# A nanobody across a strand face and a helix: reading the interface residue by residue

## The site and the starting interface

The site on this target poses a mixed chemical problem. Part of it is a strand surface with exposed greasy and aromatic side chains, which reward close, dry packing. Beside it run helices that mix small hydrophobic residues with polar and charged ones, and a loop adds a positive charge at the edge. A binder has to bury the greasy part without crowding it, and still suit its polar surroundings.

The target is a DUF4286 family protein from *Sodaliphilus pleomorphus*, and the sequence shown may be one domain of it. The binder is a nanobody, numbered sequentially along the chain shown. Structures and binding effects described here were all computed; none was measured in a laboratory.

Target sequence: MIVFNTTFHVGEAHCQEFLAWLREEYVPRATAHGVLIHPRLHRIMGHRGADADGGVSYALQLEVASLGQLQRWNLAVGKDLMARMASRFGSRVVAFSTMMEKLEL

Starting binder sequence: QVQLQESGGGLVQPGGSLRLSCIASGRTSSIHQMGWFRQVPGKERTFVSGIDVIFGFTYYVNSVKGRFTISRDRAKNTVYLQMNSLKPEDTAVYYCAAVDAERIKAYWGQGTQVTVSS

In the starting model, the binder's CDR3 lay against the target's strands. V99 and A101 packed on F96, V99 also reached V94, and I104 sat among T7, H9, I44, H47 and F96. From CDR1, H32 and Q33 also met F96. CDR2 covered other ground: F55 on M99, F57 on the helix residues Q71 and N74, and Y59 on K79 and M82. Framework residues closed the edge, with F47 on the target's A86 and E44 in a salt bridge with R92.

## CDR3 on the strand face, with CDR2 alongside

The first variant paired T58V in CDR2 with A101W in CDR3. It scored below the parent, which stayed unchanged. T58 had only grazed the target's K79, while A101 had packed on F96; with both edits, the model no longer settled on a placement. Tryptophan is far larger than alanine and may have been too big for the space beside F96, though the pairing leaves the share of each edit open.

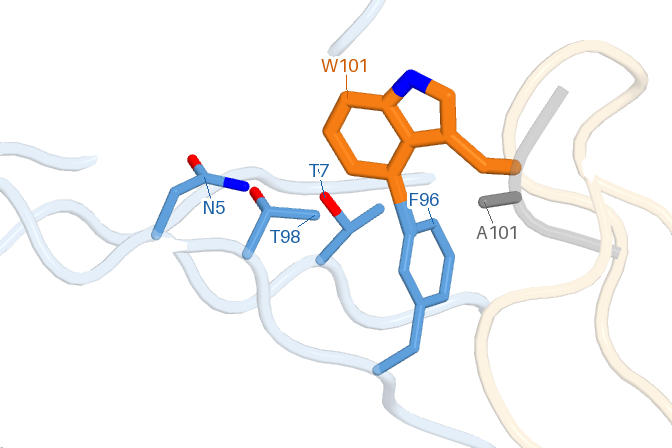
Close-up of A101W, with the old side chain in gray, the new one in orange and the target's N5, T7, F96 and T98 in blue. Dashes in these pictures mark polar contacts in a single prediction; the text follows the consensus of the predictions, so the two can differ.

The next variant carried D100G, one position earlier in CDR3. The calculation disfavored it, and D100 was kept. The aspartate had made only slight contact with the target's F96, and with glycine the modelled complex became uncertain. So little contact cannot explain much directly; glycine's extra backbone freedom may have loosened the loop.

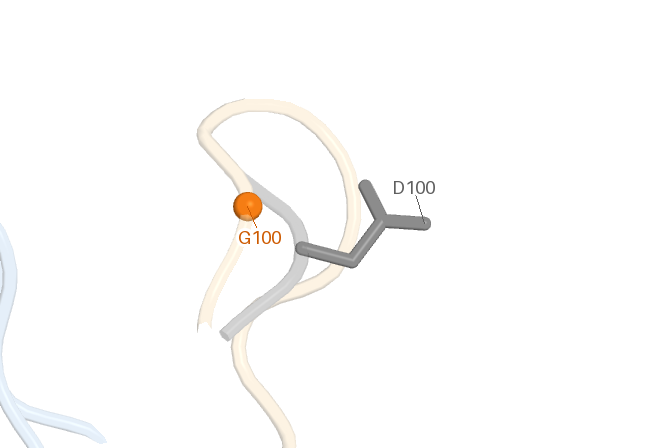
Close-up of D100G, where no target residue is close enough to be drawn.

Q33I in CDR1 and Y59E in CDR2 were tried together. The result was a predicted loss, and neither edit was carried forward. Q33 had packed on the target's F96, and Y59 on K79 and M82; afterwards neither contact could be placed reliably. Glutamate could in principle attract K79, but it gives up the aromatic ring that covered M82, which may have cost more. The two effects cannot be separated here.

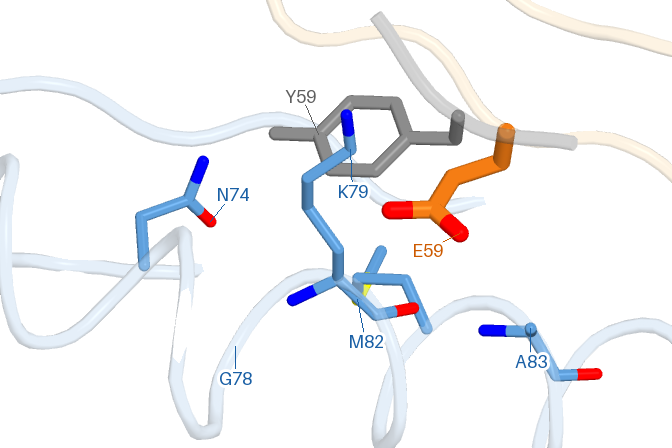
Close-up of Y59E, with the target's N74, G78, K79, M82 and A83.

Another pair joined F57P in CDR2 to I104V in CDR3. This variant scored below the parent, so F57 and I104 remained. F57 had rested on Q71 and N74 of the target's helix, and I104 had filled a pocket lined by T7, H9, I44, H47 and F96. The model could not place the edited binder with any assurance. Proline removes an aromatic ring and valine is slightly smaller than isoleucine, so either edit may have contributed.

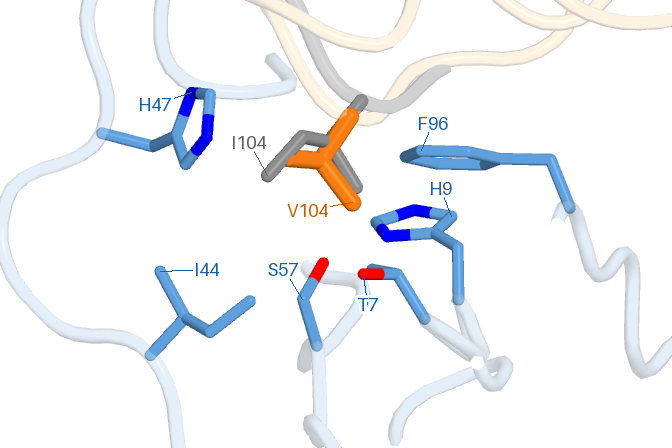
Close-up of I104V, with the target's T7, H9, I44, H47, S57 and F96.

A101D then tested position 101 by itself. It was disfavored by the calculation, and the alanine stayed. In the parent, A101 placed a small, greasy methyl group on the target's F96; with aspartate, no dependable pose remained. A likely reason is that a charged side chain is costly to bury against an aromatic ring.

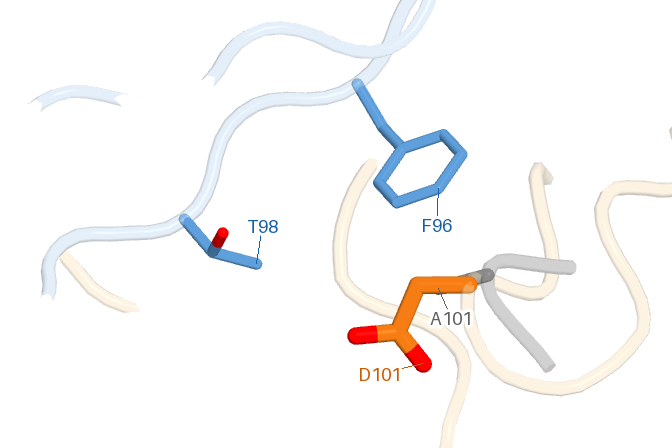
Close-up of A101D, with the target's F96 and T98.

V99T followed, also in CDR3. It brought a predicted loss, and V99 was retained. Valine had packed on the target's V94 and F96, but the threonine version had no trustworthy placement. The two side chains are nearly the same size, so the likelier culprit is threonine's hydroxyl, which is poorly suited to a greasy contact.

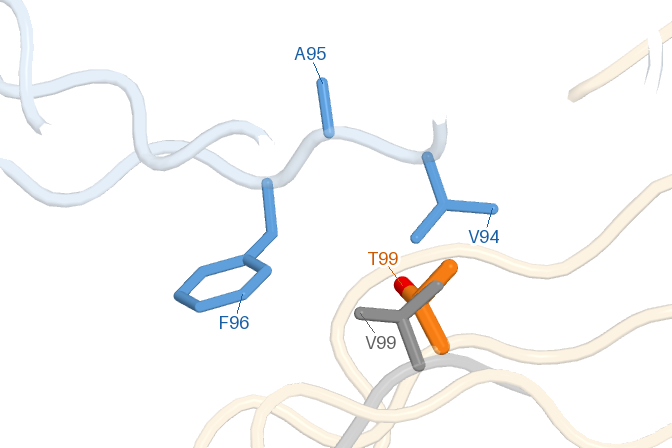
Close-up of V99T, with the target's V94, A95 and F96.

## CDR2 beside the helix, and the middle of CDR3

T58P changed the CDR2 residue between F57 and Y59. The variant scored above the parent and became the new one. Position 58 itself still only brushed the target's K79, so its own contacts do not explain the gain. Its surroundings did shift: F47 and Y59 both picked up packing on the target's A83, while I104 gave up T7. Proline's stiffness may have helped hold this stretch in a favorable shape.

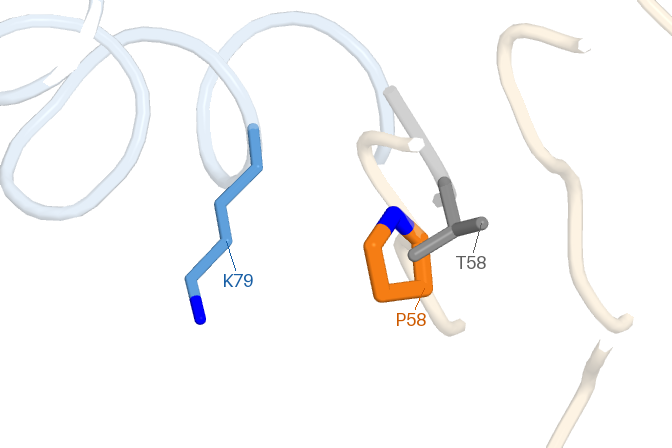
Close-up of T58P, with the target's K79.

With P58 in the parent, A101I came next. The calculation disfavored it strongly, and alanine was kept. A101 had packed on the target's F96, a contact the model could not recover with isoleucine. Since isoleucine is as greasy as the site could ask for, its extra bulk is the probable problem.

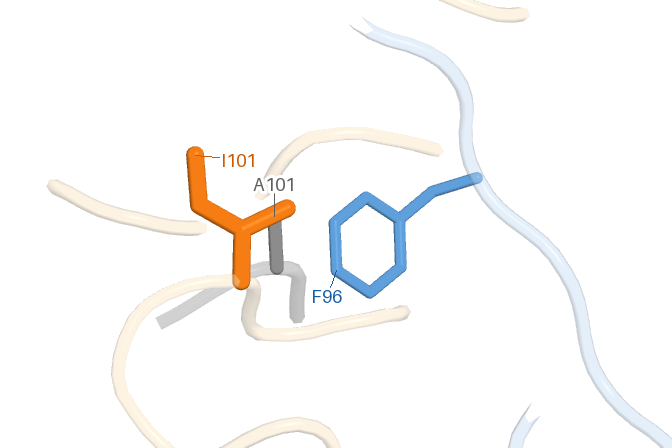
Close-up of A101I, with the target's F96.

V99F put an aromatic ring in place of valine. It scored far below the parent, which went forward unaltered. V99 had sat on the target's V94 and F96; with phenylalanine, the predicted arrangement fell apart. Here too greasiness was preserved, so size is the simplest explanation.

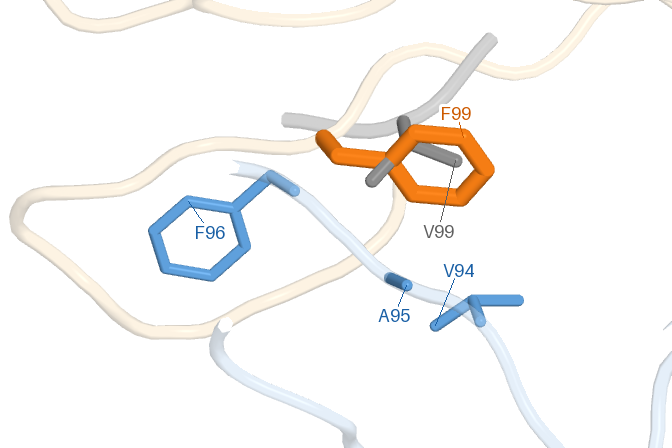
Close-up of V99F, with the target's V94, A95 and F96.

Two CDR2 edits, F55V and P58A, were then made at once. Together they gave a predicted loss, leaving F55 and P58 in place. The contacts say little about why: V55 still packed on the target's M99, as F55 had, and A58 still just touched K79. Less bulk at 55 and a less rigid backbone at 58 are both plausible causes, and this variant does not tell them apart.

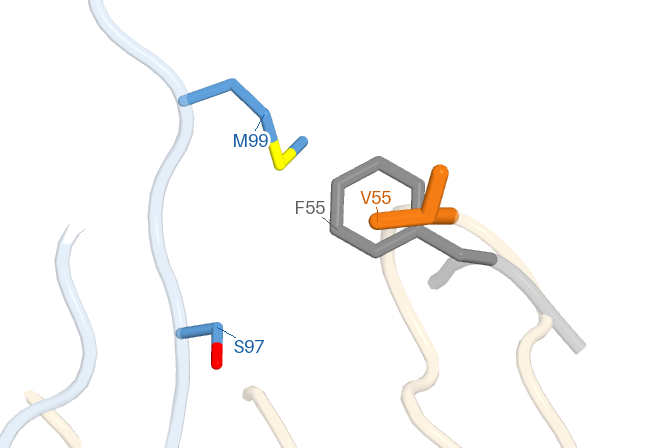
Close-up of F55V, with the target's S97 and M99.

A101P returned to the CDR3 alanine. It was a large predicted loss, and A101 stayed. The alanine's packing on the target's F96 had no confident counterpart in the proline model. Proline is bulkier than alanine and also restricts the backbone, and either property could have disturbed the loop.

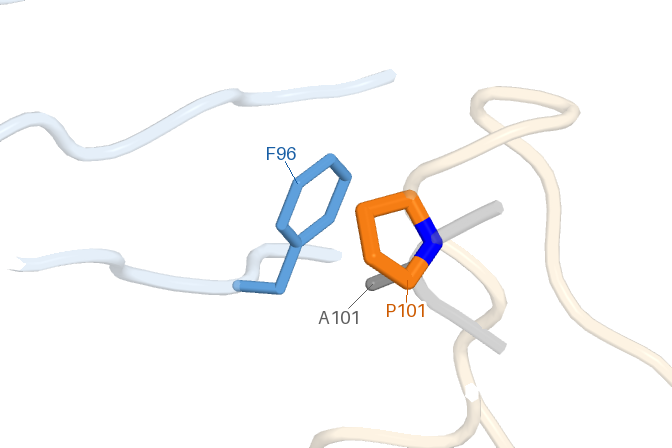
Close-up of A101P, with the target's F96.

## Position 57 and the far end of CDR3

F57W enlarged the aromatic side chain that CDR2 laid on the target's helix. It scored far above the parent and replaced it. F57 had packed on Q71 and N74; W57 kept both and added F4 and L70. Nearby, F55 gained packing on F4, and I104 on H47. The wider ring system probably covered more of the target's greasy surface while still suiting the polar helix residues.

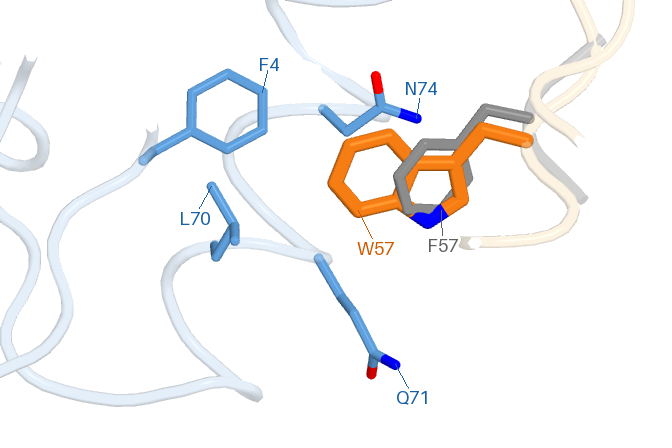
Close-up of F57W, with the target's F4, L70, Q71 and N74.

The following variant combined W57F, which reversed that edit, with E102G in CDR3. It fell far below the parent, so W57 and E102 were kept. F57 packed on the target's Q71 and L75, without F4, L70 or N74. E102 had been only lightly in touch with H47, and G102 had no lasting contact, although the backbone of R103 gained a hydrogen bond to H47. Losing the tryptophan probably explains much of the drop, given the previous comparison; what E102G added is unclear.

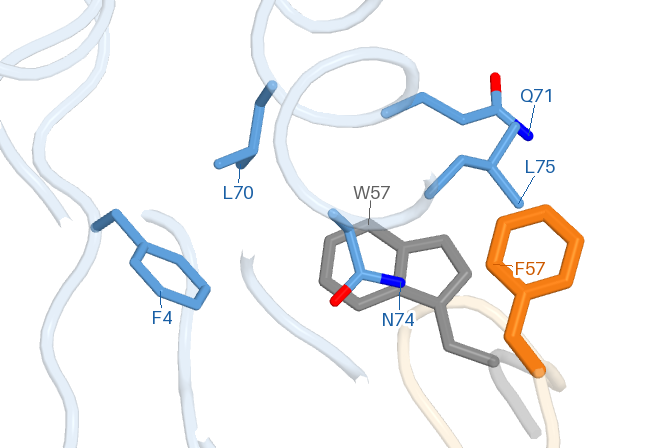
Close-up of W57F, with the target's F4, L70, Q71, N74 and L75.

R103K swapped one positively charged CDR3 residue for another. The predicted effect was essentially nil, and the parent kept its arginine. R103 had made only faint contact with the target's H47, and K103 made none that lasted. With so little at stake and the charge preserved, a neutral result is unsurprising.

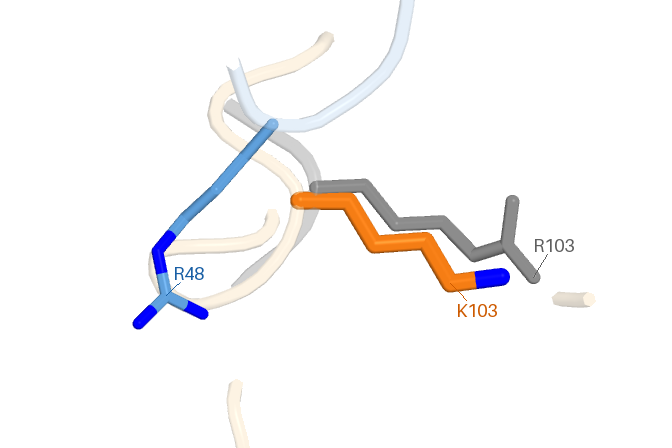
Close-up of R103K, with the target's R48.

I104W placed a large aromatic residue near the end of CDR3. The calculation disfavored it heavily, and I104 remained. The isoleucine had packed on the target's T7, H9, H47 and F96, whereas the tryptophan model offered no reliable pose. The pocket was probably too small for the larger side chain.

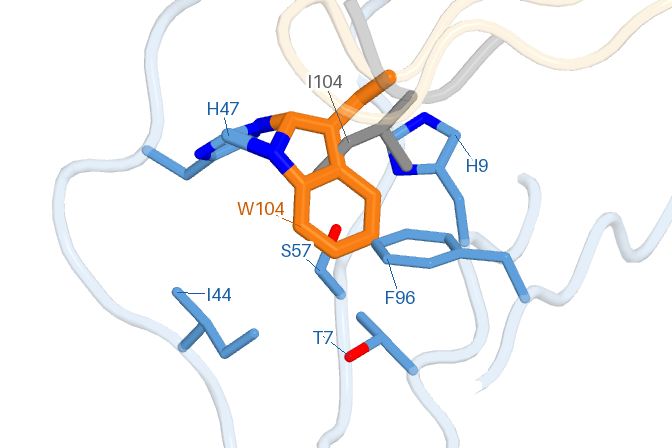
Close-up of I104W, with the target's T7, H9, I44, H47, S57 and F96.

F55L and I104L were introduced as a pair, one in CDR2 and one in CDR3. The variant scored above the parent, and both leucines were carried forward. Contacts do not account for this, because they shrank: L55 kept M99 but not F4 or S97, and L104 kept H9 and F96 but not T7 or H47. Leucine is greasy and flexible, so an easier fit is possible, but the credit cannot be divided between the two.

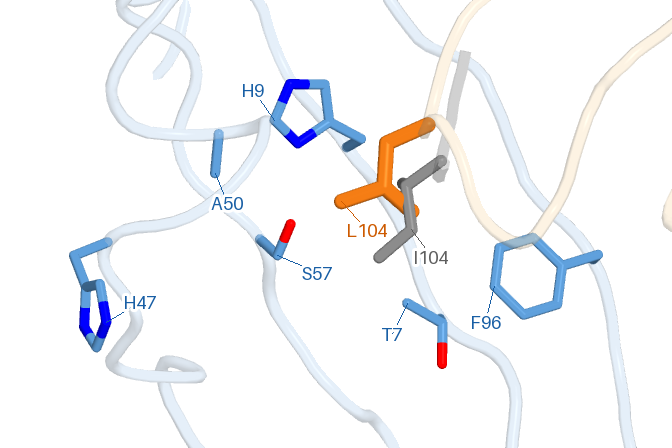
Close-up of I104L, with the target's T7, H9, H47, A50, S57 and F96.

A101T was made on that leucine-bearing parent. It scored below it, and alanine was kept. T101 still packed on the target's F96, just as A101 had, so the listed contact does not explain the loss. Threonine's added size and polarity may both count against it.

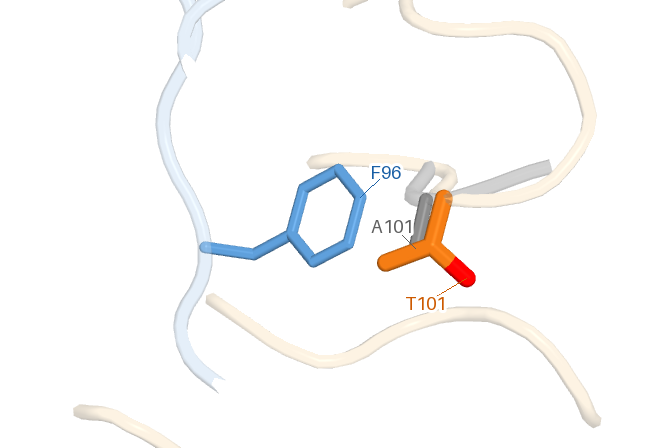
Close-up of A101T, with the target's F96.

## The assembled interface

The overall best was therefore the parent of that last variant, carrying F55L, F57W, T58P and I104L. It scored far above the starting design, with a confidently predicted interface. W57 spanned the target's F4, L70, Q71 and N74, Y59 covered K79, M82 and A83, and L104 sat on H9 and F96. Salt bridges joined E44 to R92 and K65 to D80.

Final binder sequence: QVQLQESGGGLVQPGGSLRLSCIASGRTSSIHQMGWFRQVPGKERTFVSGIDVILGWPYYVNSVKGRFTISRDRAKNTVYLQMNSLKPEDTAVYYCAAVDAERLKAYWGQGTQVTVSS

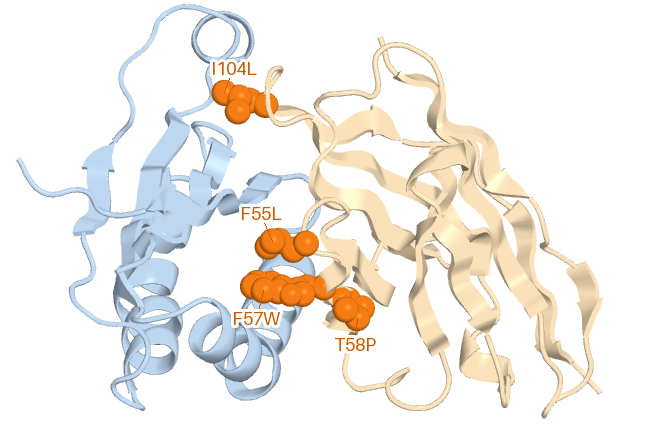
The whole final complex, with the target in pale blue, the binder in pale orange and the side chains that differ from the start as orange spheres.

## What this target wants from a binder

The predictions favor a broad aromatic residue at binder position 57, where tryptophan can bridge the target's F4 and L70 and the polar Q71 and N74. This is the clearest lesson, because F57W was tested alone. Proline at 58 is also favored over threonine, apparently for its effect on neighboring residues rather than its own contact.

Against the target's F96, position 101 calls for a small side chain. Threonine, aspartate, isoleucine and proline were each disfavored there on their own, and tryptophan as part of a pair; glycine and serine were not tried. Position 99 suits valine, a compact and greasy residue: threonine and phenylalanine both lowered the score. D100 is best left alone, at least in preference to glycine.

Position 104 favors a mid-sized aliphatic residue and not tryptophan. Leucine did well there, but only together with F55L, so its own merit and that of L55 remain uncertain. Y59 looks worth keeping for its packing on the helix, though its one replacement, glutamate, came with Q33I. Position 103 accepts arginine or lysine. The charge pairs E44 with R92 and K65 with D80 match the target's edges, but no edit tested them.

Overall, the calculations favor adding aromatic surface at 57, where the target has room for it, and avoiding bulk or charge where CDR3 meets F96.